# Lessons from a minibinder against a response regulator domain

The surface covered by the binder combined a short, largely nonpolar helix with neighbouring loops and several arginines. It belonged to a response regulatory domain-containing protein from Actinomycetota, and the binder was a helical miniprotein of 67 residues. All structures and binding effects here were computed rather than measured, and they could be mistaken.

Target sequence: MRILLVADHPGDARVVENALVSEGHTVTTCNDRHGGPCRGIADLDECPLESAVDVAVIARSVNDRRGIGEMGAVCAARHRVGVVEIDPAEPGSRSIYDLTDEADQQIFQEYVNAVTEMLQPVLGDDPFEVSVTRRERDVQVWVKLGFSCSPIVVSSVADRARAGVRHYDRFAQVIDVSVVQPASC

Starting binder: ARRFKLTEQDMEDMFESLEESGYMKYYLRFFRRDGRDRIADRLDRGEGPPEALRSVFFEFLEDLLEQ

Each round made one or more changes to the parent sequence, meaning the best binder found up to that point, and was judged against it.

## Round 1: R3K/D13K/F30N

R3K/D13K/F30N brought a steep decline in predicted affinity from the parent sequence. In the binder's opening loop, K3 still touched target E110 but lost the salt bridge that arginine had made. K13, in helix 1, put a positive charge against target R65, and N30, in helix 2, offered a polar amide to the nonpolar target I41. Any of the three could have contributed.

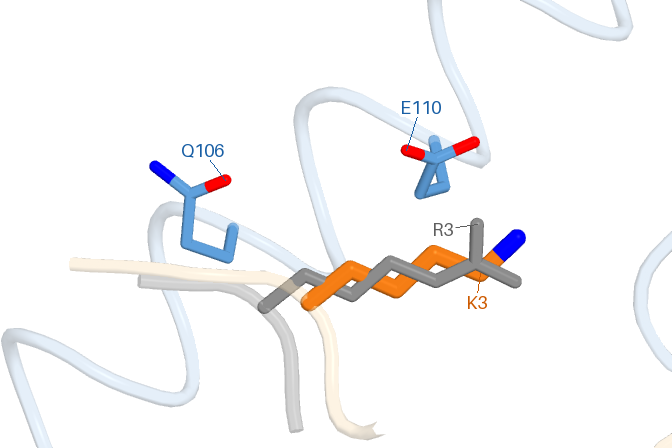
R3K near target Q106 and E110, with the old side chain gray, the new one orange and target residues blue. Each close-up shows one of several predicted models, with close polar atoms joined by dashes; the description keeps to bonds found in a majority of the models.

## Round 2: F4R/L64Y

Once F4R/L64Y was made, the predicted interaction was severely undermined. Binder F4 had rested on target A73, V74, A77 and V83, and L64, in helix 4, on target V74 and R78. The variant could not be placed reliably, so its contacts were unknown. A charge on that nonpolar patch, or a bulky ring beside it, may have been responsible.

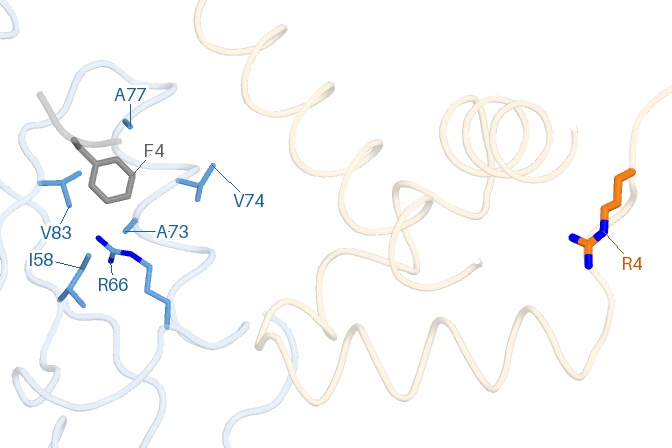
F4R, laid onto the earlier pose, with target I58, R66, A73, V74, A77 and V83.

## Round 3: L6E

With L6E in place, the target was predicted to be engaged far less well. The loop leucine had lain against target R66, and no dependable binding arrangement emerged without it. Although glutamate can pair with arginine, this position probably needed nonpolar contact with the arginine's carbon chain.

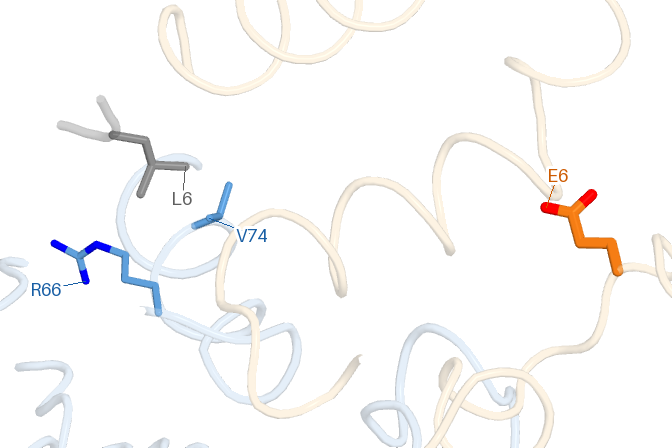
L6E, overlaid on the earlier pose, with target R66 and V74.

## Round 4: S17L/R29H

S17L/R29H gave a much worse binder in the prediction. Binder S17 had touched target G67 and I68 and hydrogen-bonded to the I68 backbone. Binder R29 had bonded to the backbone of target I41 and paired with target D43. The variant's placement was uncertain, but leucine lacks a hydroxyl, and histidine is shorter than arginine and usually neutral.

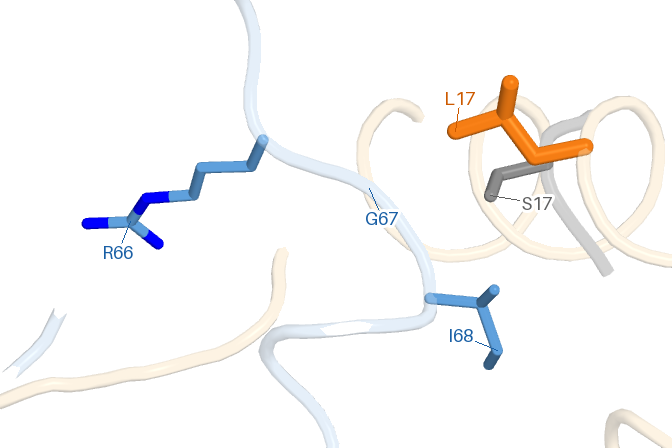
S17L with target R66, G67 and I68.

## Round 5: R3A/D10E/L64V

The modelled interaction benefited from R3A/D10E/L64V, and this variant became the parent sequence. Binder A3 gave up the salt bridge to target E110, while E10 kept the one to target R66. V64 retained target V74 and R78, added A77 and made a backbone hydrogen bond to R80. Binder F4 also reached target I58. The smaller valine may have allowed a closer fit, though no single change could be credited.

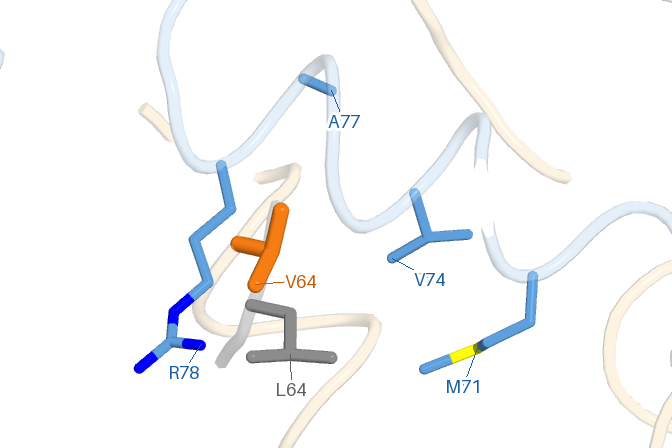
L64V with target M71, V74, A77 and R78.

## Round 6: D34E

The D34E variant was expected to keep roughly the parent's affinity. The longer loop acid preserved a salt bridge to target R78 and added one to target R170. Elsewhere, binder E66 came near the like-charged target E110. Exposed ion pairs compete with water, which may explain why the extra one brought no clear gain.

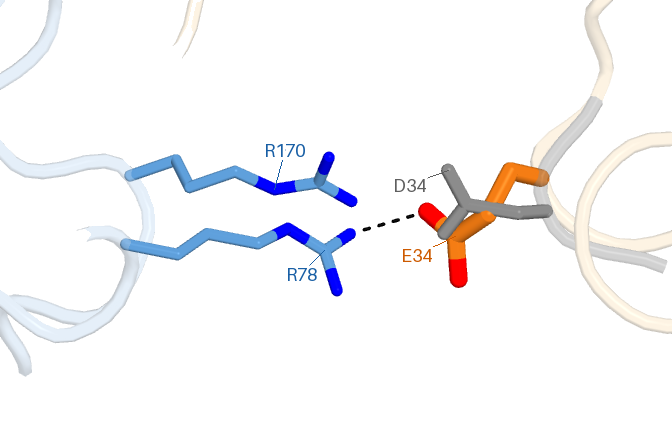
D34E with target R78 and R170.

## Round 7: Y27W/F57W

Y27W/F57W led to a decline in predicted affinity. In helix 2, W27 kept target I41, I68 and M71 and added P37. In helix 4, W57 kept target I68 but lost M71. Binder F4 also left target I58, and V64 lost its hydrogen bond to target R80. Two larger rings near the centre may have pushed the interface out of alignment.

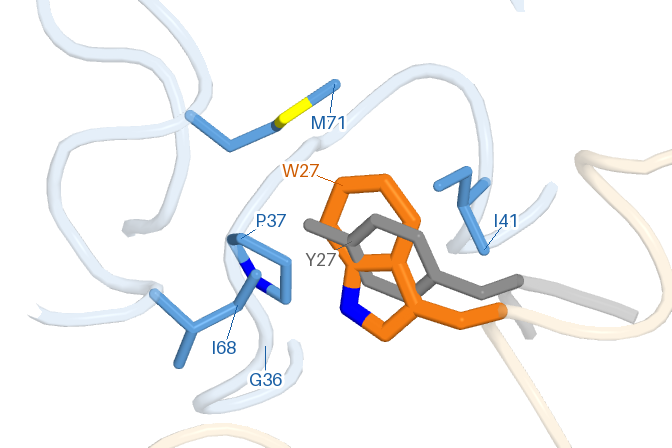
Y27W with target G36, P37, I41, I68 and M71.

## Round 8: A3R/L61K

Once A3R/L61K was made, the computed interaction weakened sharply. Binder R3 regained the salt bridge to target E110 but sat near the positive target R80. In helix 4, L61 had covered target V74, whereas K61 made no lasting contact. Binder F4 lost V74 too, so the variant appeared to sacrifice nonpolar packing.

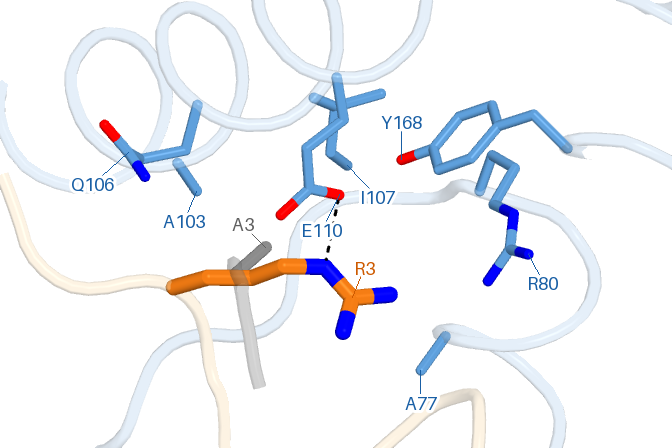
A3R with target A77, R80, Q106, E110 and Y168.

## Round 9: F60Y

With F60Y in place, the target was predicted to be engaged about as well as before. The helix 4 ring kept target M71 and R78, added V74 and C75, and gained hydrogen bonds to R78. Meanwhile, binder V64 lost its contact with target R78 and its bond to R80, so gains and losses may have cancelled.

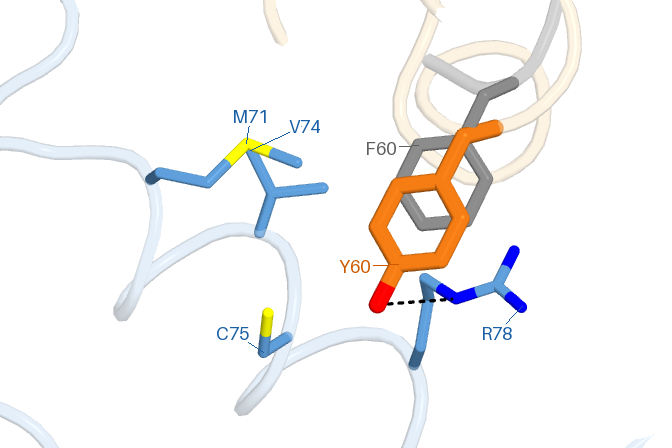
F60Y with target M71, V74, C75 and R78.

## Round 10: A3R

A3R alone produced no real change in predicted binding. The arginine again paired with target E110 while approaching target R80, and binder V64 again lost its contacts with target R78 and R80. Because A3R was neutral by itself, L61K was the likely cause of the large loss in round 8.

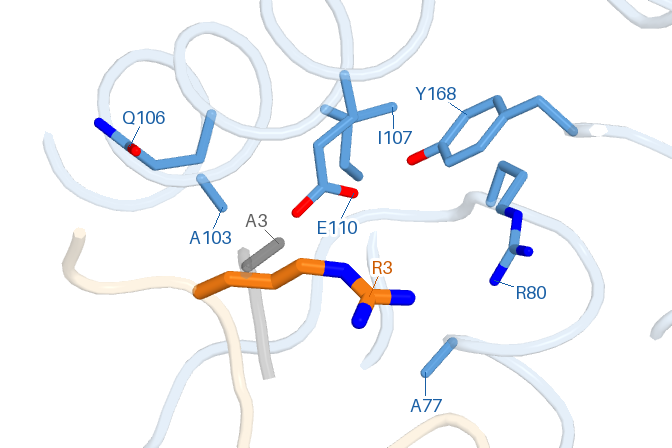
A3R with target R80, A103, Q106, I107 and E110.

## Round 11: K5W/Y23N

The modelled interaction suffered badly with K5W/Y23N. Binder K5 had no stable contact, and W5 gained only a backbone hydrogen bond to target R66. In helix 2, Y23 had covered target G36 and P37, which N23 no longer held. Aromatic rings stack well on proline, so losing this one was a plausible cause, though the tryptophan could not be excluded.

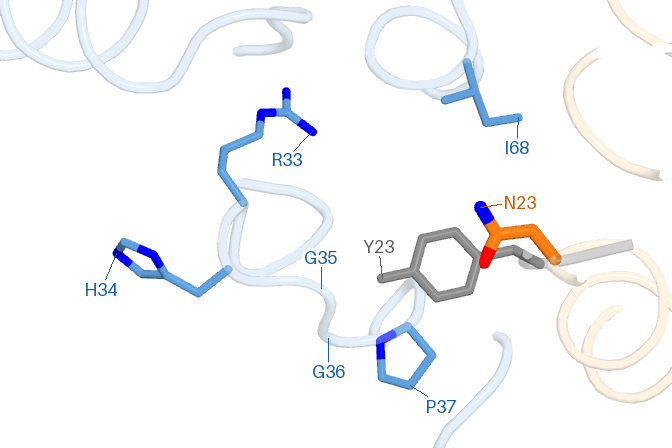
Y23N with target H34, G35, G36, P37 and I68.

## Round 12: Y26E

The Y26E variant was predicted to lose affinity. The helix 2 tyrosine had spanned target P37 and A42, while glutamate touched only P37. This uncharged stretch of the target apparently suited a broad ring better than a carboxylate.

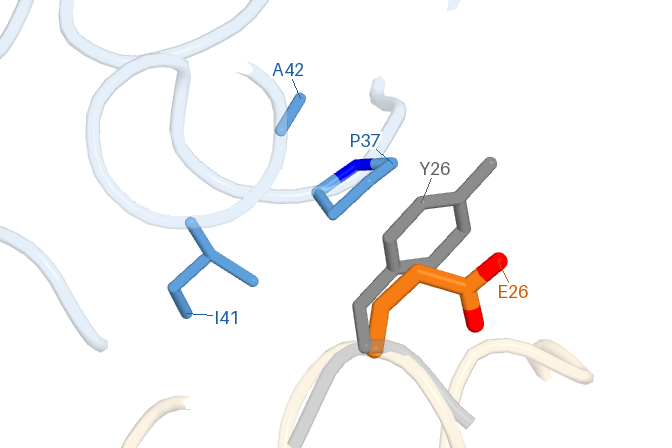
Y26E with target P37, I41 and A42.

## Round 13: F4Y/F30L/L65F

F4Y/F30L/L65F made no clear departure from the parent's predicted affinity. Binder Y4 stayed on target I58, A73 and V83, exchanging R66 and V74 for A77. L30 still met target I41, and F65, like the leucine before it, only grazed target A77. Each change kept a sizeable hydrophobic group, which probably explained their joint tolerance.

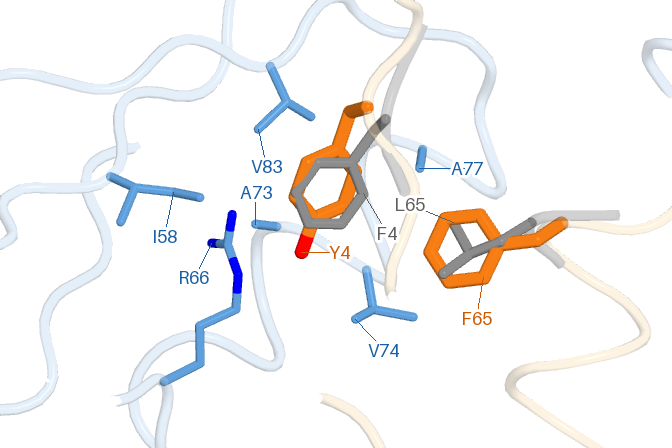
F4Y and L65F with target I58, R66, A73, V74, A77 and V83.

## Round 14: R2S/G46A

Once R2S/G46A was made, the predicted interaction was strengthened, and the variant became the parent sequence. Binder position 2 only brushed target Q106 before and after, and loop position 46 stayed out of contact, so direct contacts did not explain the gain. Helix 1 did shift its packing: M14 gained target E70 and L18 gained target M71, while contacts with target G67 and I68 thinned. Alanine may have stiffened its loop.

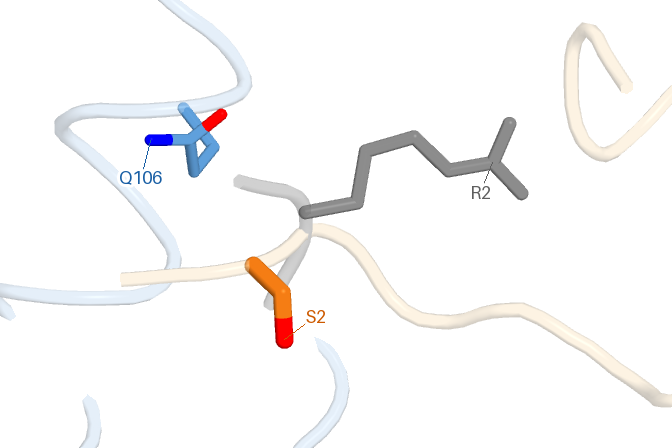
R2S near target Q106, with the old binder laid onto the new pose.

## Round 15: V64E

With V64E in place, the target was predicted to be engaged less well. Glutamate touched target V74 and formed a salt bridge with R78, but lost A77 and the backbone bond to R80. Binder M14 and L18 also came off target M71. The ion pair apparently did not repay the cost of placing a charge beside nonpolar residues.

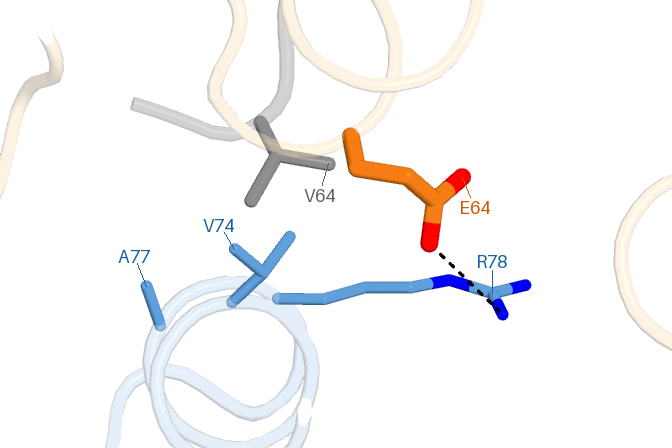
V64E with target V74, A77 and R78.

## Round 16: L18V

L18V gave a better predicted binder, which became the parent sequence. In helix 1, valine touched the same target residues as leucine, I68 and M71. Binder Y23 gained target I41, while E16 lost its salt bridge to target R65. The shorter side chain may have let its neighbours settle more closely onto the target.

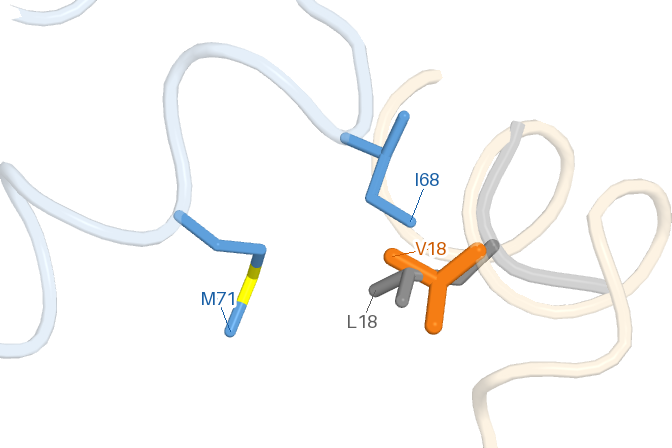
L18V with target I68 and M71.

## Round 17: Y27M/E66G

The computed interaction suffered greatly with Y27M/E66G. Binder M27 kept target I68 and M71 but lost C38. Near the binder's C terminus, G66 gave up both a salt bridge to target R80 and packing against target Y168. The binder loop carrying R36 and D37 also lost hold of target F171 and R78. Either the missing ring or the missing acid could have loosened the fit.

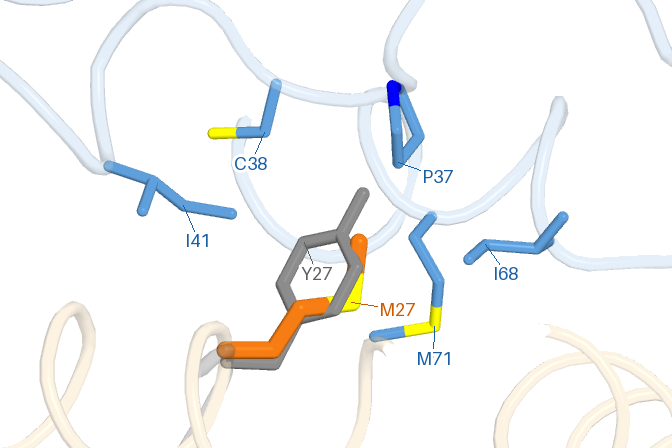
Y27M with target P37, C38, I41, I68 and M71.

## Round 18: D13T/S21F/F57L

The D13T/S21F/F57L variant was expected to lose much of its affinity. Binder D13 had lain against target R65, S21 had skimmed target I68, and F57 had rested on target M71. No trustworthy arrangement was found for the variant. A lost charge, crowding by the new ring at 21 and reduced packing at 57 were all possible causes.

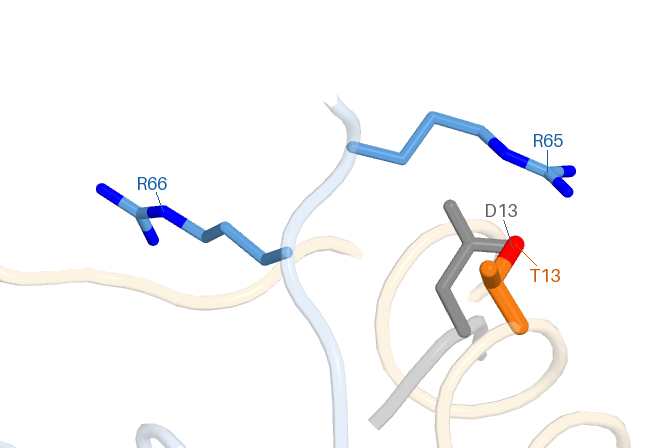
D13T with target R65 and R66.

## The final design

The best design came from round 16. It carried R2S/R3A/D10E/L18V/G46A/L64V and was predicted to bind far better than the starting binder, with a confidently modelled interface.

Final binder: ASAFKLTEQEMEDMFESVEESGYMKYYLRFFRRDGRDRIADRLDRAEGPPEALRSVFFEFLEDVLEQ

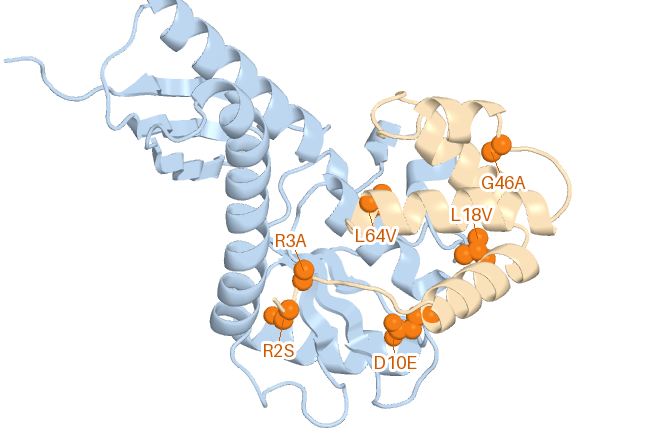
The final complex, with the target pale blue, the binder pale orange and the side chains that differ from the start as orange spheres.

## What the target wanted from a binder

The predictions favored a well-fitted nonpolar centre. Binder M14, V18, Y27, F31, F57 and L61 covered target I68, M71 and V74, while V64 met target A77 and R78. Valine was preferred to leucine at 18 and was part of an improved variant at 64. On one flank, binder F4 lay on target I58, A73 and V83, with L6 against target R66. On the other, Y23, Y26 and F30 covered target P37 and I41. Tyrosine at 4 or 60 and leucine at 30 were tolerated.

Around this centre, the favored design used binder S17 to bond to the backbone of target I68 and paired acids with target arginines: E10 with R66, D34 and D37 with R78, and E66 with R80. Additional salt bridges from positions 3 and 34 brought no clear benefit.

Above all, the predictions argued against charges at the packing positions 6, 26, 61 and 64. Evidence from combined changes, and therefore less certain, also warned against arginine at 4, asparagine at 23 or 30, replacing the tyrosine at 27 or the phenylalanine at 57, and adding bulk at 17 or 21.